# A nanobody against a Hyphomicrobiales helix-turn-helix transcriptional regulator

Target sequence: MNIREIFALNLRTMRNAKGLSQEELAHRADVHRTYVSSLERCVYSPTIDMVDSIAKILGVEAFELLVSKRLSSTRKAVKPNSEPSSDL

Starting nanobody, numbered sequentially along the chain: QVQLQESGGGLVEAGGSLRLSCLGSGLISSLYDVGWFRQAPGKEREFVASIEIKSGSTNYADSVKGRFTISRDNAKNTVYLQMSSLKPEDTAVYYCAGLDYYGGSVWGQGTQVTVSS

In silico complex, binder last:
């Protein structure tokens, strides 16, 4: 994944985990809803300040929006036929 | 939703080689990171190797570096783990796992690898 794809994935997943619509996130970030939609579609590259503002709204550190979670960073209890973790 | 199915496990002598396969029931490219974990009896599950599907970027646990190679074949919708220079301590159930674009993960059923001395 390129950096825009990483950001878009993290934005979508963390926004949904908080139960926020694109419009609700846009309101909290003081931007138009279409800007959030464009970020999630990889149309725009956000500024560093915008990444930080969004991270604060999502309750994460800014760098977490810019790194892909990999299997190597995952701790899982393994049971046959069960999902061992949902912390991704 | 893709499902993962492992194959290629079995009994092999120490110093030998084995190739594990992880086949997706749907497109493996619906996952961005695919890899292998293993669990020996009485031990915690541990990471073995993974490959990022789009870039081909690989990660390995220190205990397998230089002996194991992870690869992908997009045309066959399959991820492989080539295991070489096998040791008795490599004996475990090997699980294929993947990360999807929606924050979820998927796991296979596991395949037994037994390395005899």
């Amino acid at each position: 994944m390129n950096i825009r794809e990483i950001f878009a994935l993290n934005l979508r997943t963390m926004r949904n985990a908080k139960g926020l619509s694109q419009e609700e996130l846009a309101h909290r970030a003081d931007v138009h809803r279409t800007y959030v939609s464009s970020l999630e579609r990889c149309v725009y590259s956000p500024t560093i300040d915008m990444v930080d503002s969004i991270a604060k709204i999502l309750g994460v550190e800014a760098f977490e929006l810019l790194v892909s979670k990999r299997l190597s960073s995952t701790r899982k209890a393994v049971k046959p036929n069960s999902e061992p973790s949902s912390d991704l | 939703q893709v499902q993962l199915q492992e194959s290629g496990g079995g009994l092999v002598e120490a110093g030998g080689s084995l190739r594990l396969s992880c086949l997706g029931s749907g497109l493996i490219s619906s996952l961005y990171d695919v890899g292998w974990f293993r669990q020996a009896p009485g031990k915690e599950r541990e990471f073995v190797a993974s490959i990022e599907i789009k870039s081909g970027s690989t990660n390995y646990a220190d205990s397998v570096k230089g002996r194991f190679t992870i690869s992908r074949d997009n045309a066959k919708n399959t991820v492989y783990l080539q295991m070489s220079s096998l040791k008795p301590e490599d004996t475990a159930v090997y699980y294929c796992a993947g990360l999807d674009y929606y924050g979820g993960s998927v796991w296979g059923q596991g395949t037994q690898v037994t390395v005899s001395s």

All structures and outcomes here are computed predictions, not experimental measurements.

## CDR contacts with the target's N-terminus and Lys69 to Ser72

Is predicted binding up, down or flat after G35E, E52Q, N59F and S105T? In the starting nanobody, the first reference, Glu52 hydrogen-bonds to the target's Met1 backbone and Asn59 to its Ser72. Binder Gly35 grazes target Leu71, and Ser105 grazes target Ser85 and Leu88.

Sharply down. The mutant has no reliable pose. Glutamate may be too large and polar beside Leu71, but the four effects cannot be separated.

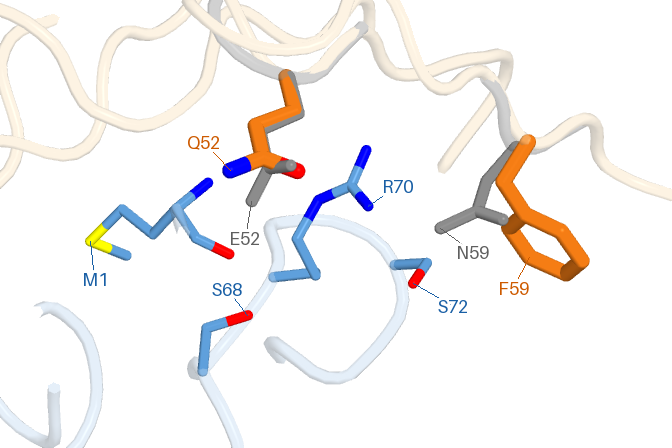
N59F and E52Q near target Met1, Arg70 and Ser72, with old side chains gray, new ones orange and target residues blue. The close-ups each come from a single predicted structure, whose polar contacts are dashed; only those that persist from model to model count as bonds in the text.

Is predicted binding preserved with G35S alone? The binder's glycine only brushes target Leu71.

No, it is greatly reduced, and the nanobody cannot be placed with confidence. Even a small side chain may crowd this spot, or the backbone may need glycine's flexibility.

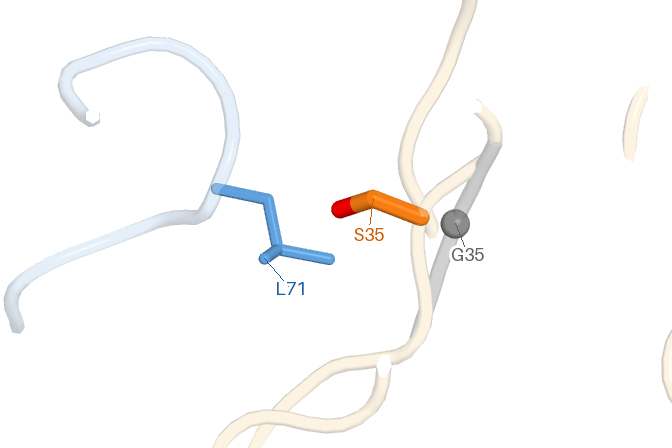
G35S beside target Leu71.

How does D33N compare with the reference? Binder Asp33 lies against target Arg70 and Leu71, forming a salt bridge with the arginine and a hydrogen bond to the leucine's backbone.

It is predicted to underperform badly, with no dependable pose. Asparagine has aspartate's size without its charge, which suggests that the attraction to Arg70 matters.

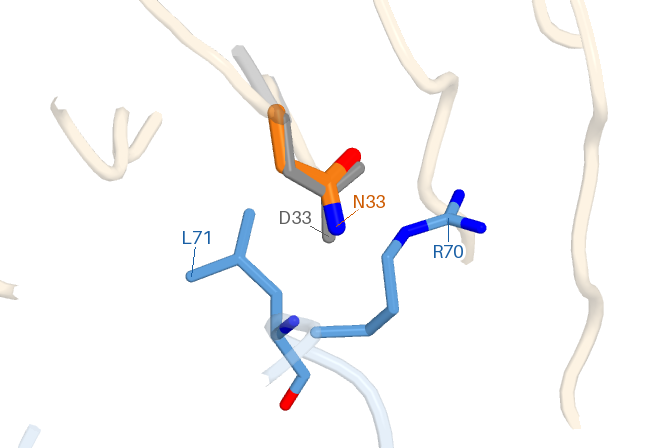
D33N beside target Arg70 and Leu71.

Is the Y32F, I51V, N59D, S105L mutant a predicted improvement? Binder Tyr32 contacts target Met1, Leu9 and Lys69 and hydrogen-bonds to the Lys69 backbone. Asn59 bonds to target Ser72, while Ile51 skims target Arg70 and Ser105 skims Ser85 and Leu88.

No, it is a step backward. Phe32 keeps Met1 and Leu9 but loses Lys69, hydrogen bond included. Val51 and Asp59 keep the earlier contacts, and Leu105 grazes target Leu71. The missing tyrosine hydroxyl is a plausible cause, though it is not tested alone.

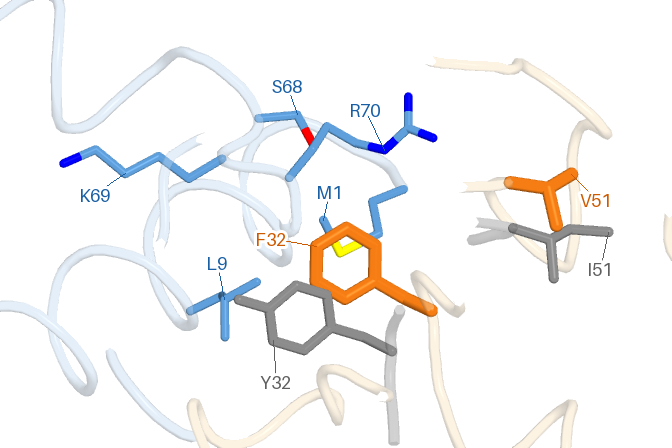
Y32F and I51V near target Met1, Leu9, Lys69 and Arg70.

## CDR2 and the neighboring loops

Is predicted binding up, down or flat after S50D, E52F, S57W and L99Y? Binder Ser50 and Ser57 hydrogen-bond with target Arg70, Ser50 also touches Leu71, and Glu52 bonds to the target's Met1 backbone. Leu99 rests against target Lys69, Arg70, Leu71 and Leu88.

Up, and this mutant becomes the reference. The pose shifts: Phe52 sits against target Met14, Glu64, Val67 and Arg70, and Trp57 against Met14, Ala17, Lys18 and Val60. Asp50 touches target Leu71, and Tyr99 covers Lys69 to Leu71. Binder Tyr32 trades target Met1 and Leu9 for Phe63 and Val67, Lys54 reaches target Glu61, and Asp33 loses its salt bridge. Aromatic rings covering a largely nonpolar patch probably help, although no single substitution can take the credit.

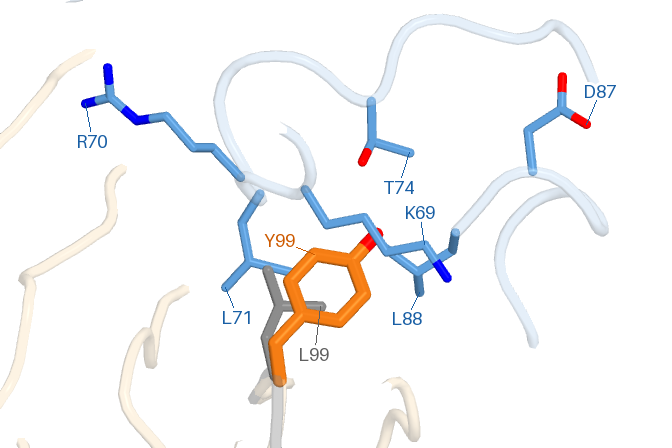
L99Y near target Lys69, Arg70, Leu71 and Thr74.

Is predicted binding preserved with Y32F, K54R, N59A and Y101F? Binder Tyr32, Lys54 and Tyr101 all meet target Phe63. Tyr32 also touches target Val67 and bonds to the Lys69 backbone, Lys54 touches target Glu61, and Asn59 touches target Ser72.

No, it falls steeply, and no convincing pose emerges. This second setback involving Y32F fits a role for the hydroxyl, but other substitutions again accompany it.

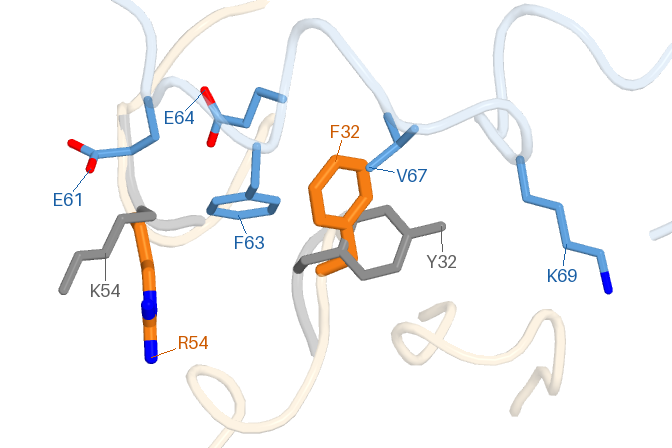
Y32F and K54R near target Glu61, Phe63, Val67 and Lys69.

How does G35L fare against the reference? Binder Gly35 still makes only glancing contact with target Leu71.

It is expected to do far worse, and its placement is uncertain. Leucine might seem a good partner for another leucine, but since serine also fares poorly, space or backbone geometry probably matters more than polarity.

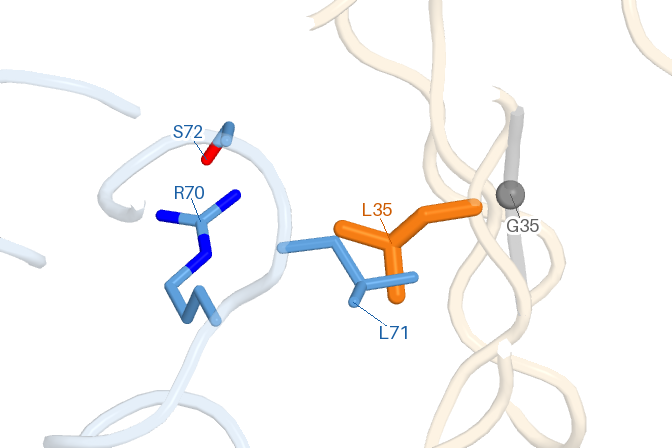
G35L near target Arg70, Leu71 and Ser72.

Would F52R, S55A, A97S and Y101L be predicted to improve on the reference? Binder Phe52 contacts target Met14, Glu64, Val67 and Arg70, while Ser55 touches target Val60 and hydrogen-bonds with Glu64. Ala97 grazes target Leu71, and Tyr101 meets target Phe63.

No, this is a large step backward, without a trustworthy pose. Arg52 would bring positive charge near target Arg70, and Ala55 has no hydroxyl to offer Glu64. Either could contribute.

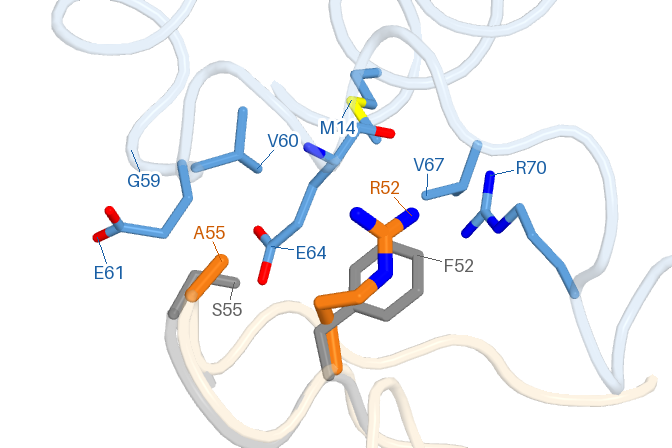
F52R and S55A near target Met14, Val60, Glu64, Val67 and Arg70.

## Around target Leu71

Does G98W send predicted binding up, down or leave it flat? Binder Gly98 lightly touches target Leu71.

Far down, with no reliable pose. Tryptophan probably overfills the space or distorts the base of CDR3. Sparse contact does not necessarily mean there is room to grow.

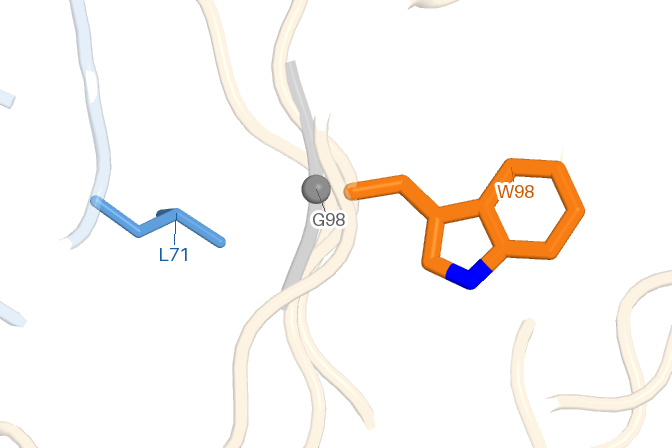
G98W beside target Leu71.

Does G35V preserve predicted binding? It replaces the binder glycine at the edge of target Leu71.

No, it is greatly reduced, and the pose is unresolved. Serine, leucine and valine each cause a large setback alone, suggesting that this position is best left without a side chain.

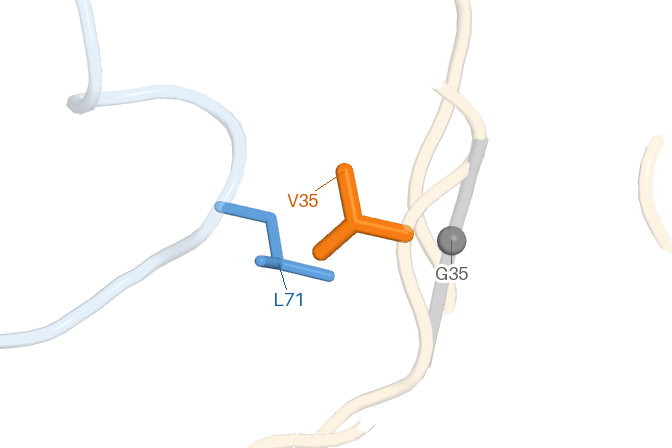
G35V beside target Leu71.

How does the W57D, N59F, Y99W, Y101S mutant compare with the reference? Binder Trp57 covers target Met14, Ala17, Lys18 and Val60. Asn59 meets target Ser72, Tyr99 lies along target Lys69 to Leu71, and Tyr101 meets target Phe63.

It is predicted to fall far short and cannot be confidently positioned. A small, charged aspartate seems a poor cover for the patch under Trp57, though the other substitutions may also hurt.

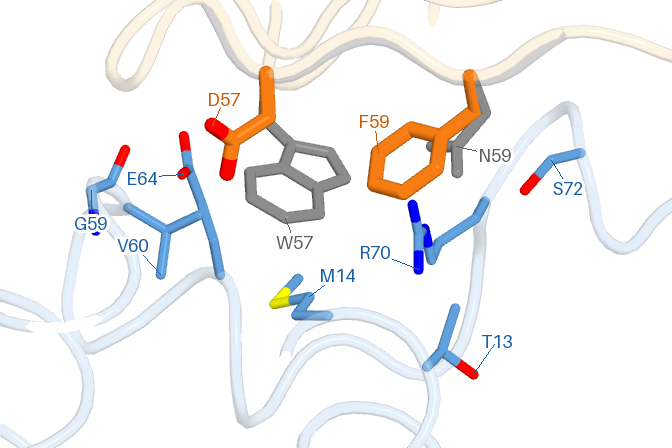
W57D and N59F near target Met14, Val60, Arg70 and Ser72.

Are D33E, D50E, F52M and G98Y together a predicted improvement? Binder Asp33 and Asp50 touch target Leu71, with Asp33 bonding to its backbone, and Gly98 grazes it. Phe52 contacts target Met14, Glu64, Val67 and Arg70.

No, they are a major step backward despite new polar contacts. Glu50 forms a salt bridge with target Arg70 and hydrogen bonds with Ser72. Glu33 keeps the backbone bond and, like binder Trp57, gains contact with Arg70, while Tyr98 only skims Leu71. However, Met52 retains only Glu64, Tyr32 loses its bond to target Lys69, Trp57 loses target Lys18, and Asn59 loses Ser72. These losses may outweigh the added bonds.

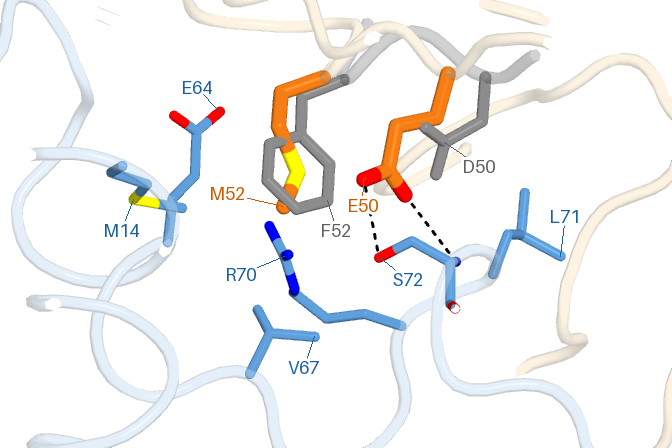
F52M and D50E near target Met14, Glu64, Arg70 and Ser72.

Is predicted binding up, down or flat after D33Y? Binder Asp33 rests against target Leu71 and hydrogen-bonds to its backbone.

Steeply down, with no dependable pose. A bulky, neutral ring probably cannot reproduce aspartate's short reach to the backbone or complement nearby target Arg70.

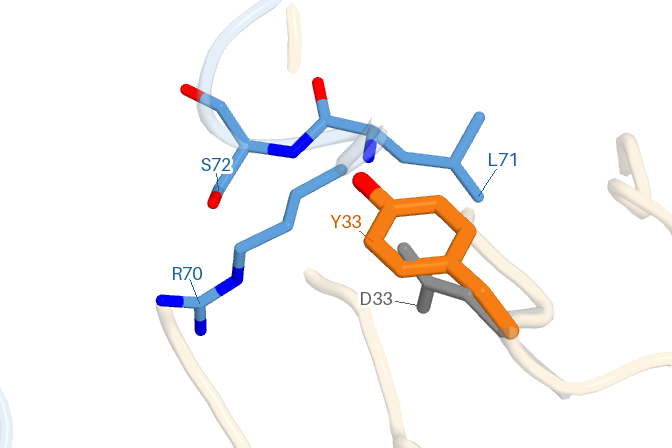
D33Y near target Arg70, Leu71 and Ser72.

Is predicted binding maintained with D33E, N59D, G98N and G103S? Binder Asp33 bonds to the target's Leu71 backbone, and Asn59 touches its Ser72. Gly98 and Gly103 brush target Leu71 and Lys69, respectively.

No, it is much reduced, and the placement is uncertain. Lengthening the acid at 33 may spoil its geometry, and replacing two glycines may constrain CDR3, but neither effect is isolated.

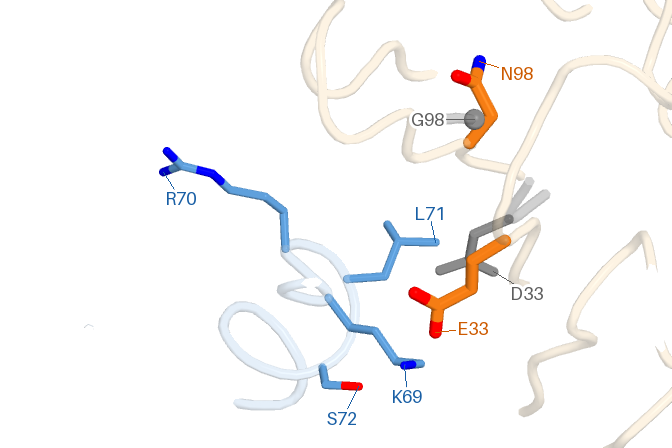
D33E and G98N near target Lys69 to Ser72.

How does Y99S measure up to the reference? Binder Tyr99 lies across target Lys69, Arg70 and Leu71.

It is expected to underperform severely, and no convincing pose is found. Serine keeps a hydroxyl but lacks the ring, so tyrosine's reach and broad packing surface are probably what count.

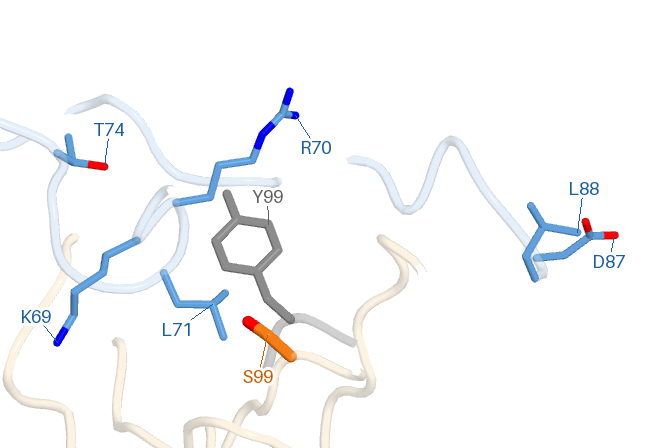
Y99S near target Lys69, Arg70, Leu71 and Thr74.

Is V34S predicted to improve on the reference? Binder Val34 has only marginal contact with target Leu71.

Yes, it is an improvement and is carried into the new reference. Ser34 itself still hardly touches Leu71, but binder Asp33 regains its salt bridge with target Arg70 while giving up packing against Leu71. Asp50 gains a hydrogen bond to the Leu71 backbone, and binder Ala97 settles against that leucine. The benefit seems indirect, perhaps from a small adjustment of the surrounding backbone.

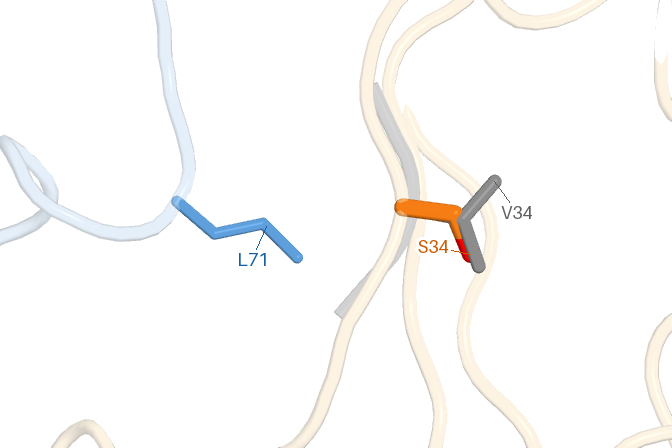
V34S beside target Leu71.

## The target surface around Met14 and Glu64

Is predicted binding up, down or flat after D50S, F52E, S55G and W57S? Binder Asp50 forms a salt bridge with target Arg70 and bonds to the Leu71 and Ser72 backbones. Phe52 and Trp57 cover the patch around target Met14, and Ser55 hydrogen-bonds with target Glu64.

Far down, with no reliable pose. The mutant restores three starting residues, removing both rings and the acid at 50, and would put Glu52 near the like-charged Glu64. Any of these changes could contribute.

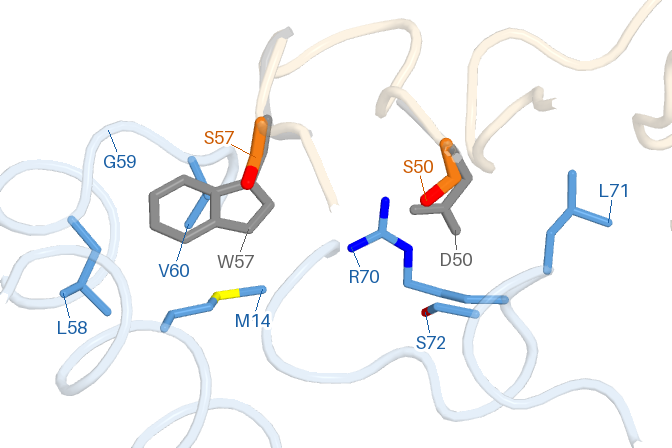
W57S and D50S near target Met14, Val60, Arg70, Leu71 and Ser72.

Is predicted binding preserved with Y32L, F52Y, W57S and Y99N? Binder Tyr32 contacts target Phe63, Val67 and Lys69, while Phe52 and Trp57 share target Met14. Tyr99 spans target Lys69 to Leu71 and hydrogen-bonds to Thr74.

No, it drops sharply, and the pose is unresolved. Losing three aromatic side chains probably strips away much of the packing. The effect of F52Y alone remains unknown.

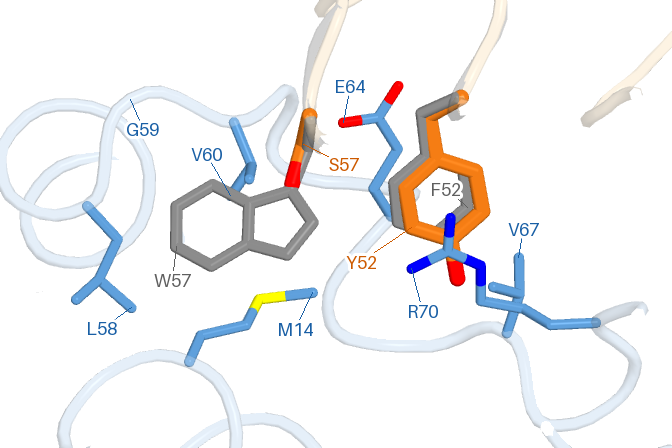
W57S and F52Y near target Met14, Val60, Glu64 and Val67.

## The whole interface

The best design carries V34S, S50D, E52F, S57W and L99Y. It is predicted to be far better than the starting nanobody, with moderate confidence in the modelled interface.

Final sequence: QVQLQESGGGLVEAGGSLRLSCLGSGLISSLYDSGWFRQAPGKEREFVADIFIKSGWTNYADSVKGRFTISRDNAKNTVYLQMSSLKPEDTAVYYCAGYDYYGGSVWGQGTQVTVSS

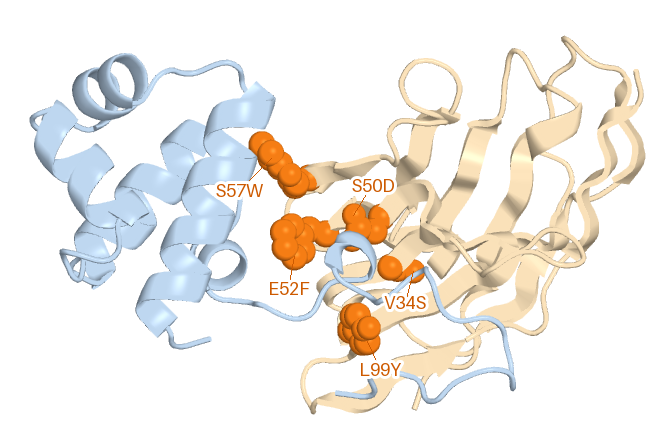
The final complex, with the target pale blue, the binder pale orange and side chains that differ from the start as orange spheres.

The predictions favor a binder that holds the target's Lys69 to Ser72 stretch and covers the adjoining nonpolar surface. Aspartates at binder positions 33 and 50 pair with target Arg70 and hydrogen-bond to the nearby backbone. Binder Tyr32 and Tyr99 combine ring packing with hydrogen bonds, while Phe37, Phe47 and Ala97 surround target Leu71. Serine at binder position 34 appears to support this arrangement indirectly.

Around target Met14, Val60 and Val67, the favored design presents aromatic side chains at 52 and 57, with Ser55 bonding to target Glu64 and Tyr101 meeting target Phe63. Support for these choices, and for those at 32 and 50, comes only from combined substitutions.

The clearest things to avoid come from single substitutions: adding a side chain at Gly35, placing tryptophan at 98, replacing Asp33 with a neutral residue, and shrinking Tyr99 to serine. Each greatly weakens predicted binding.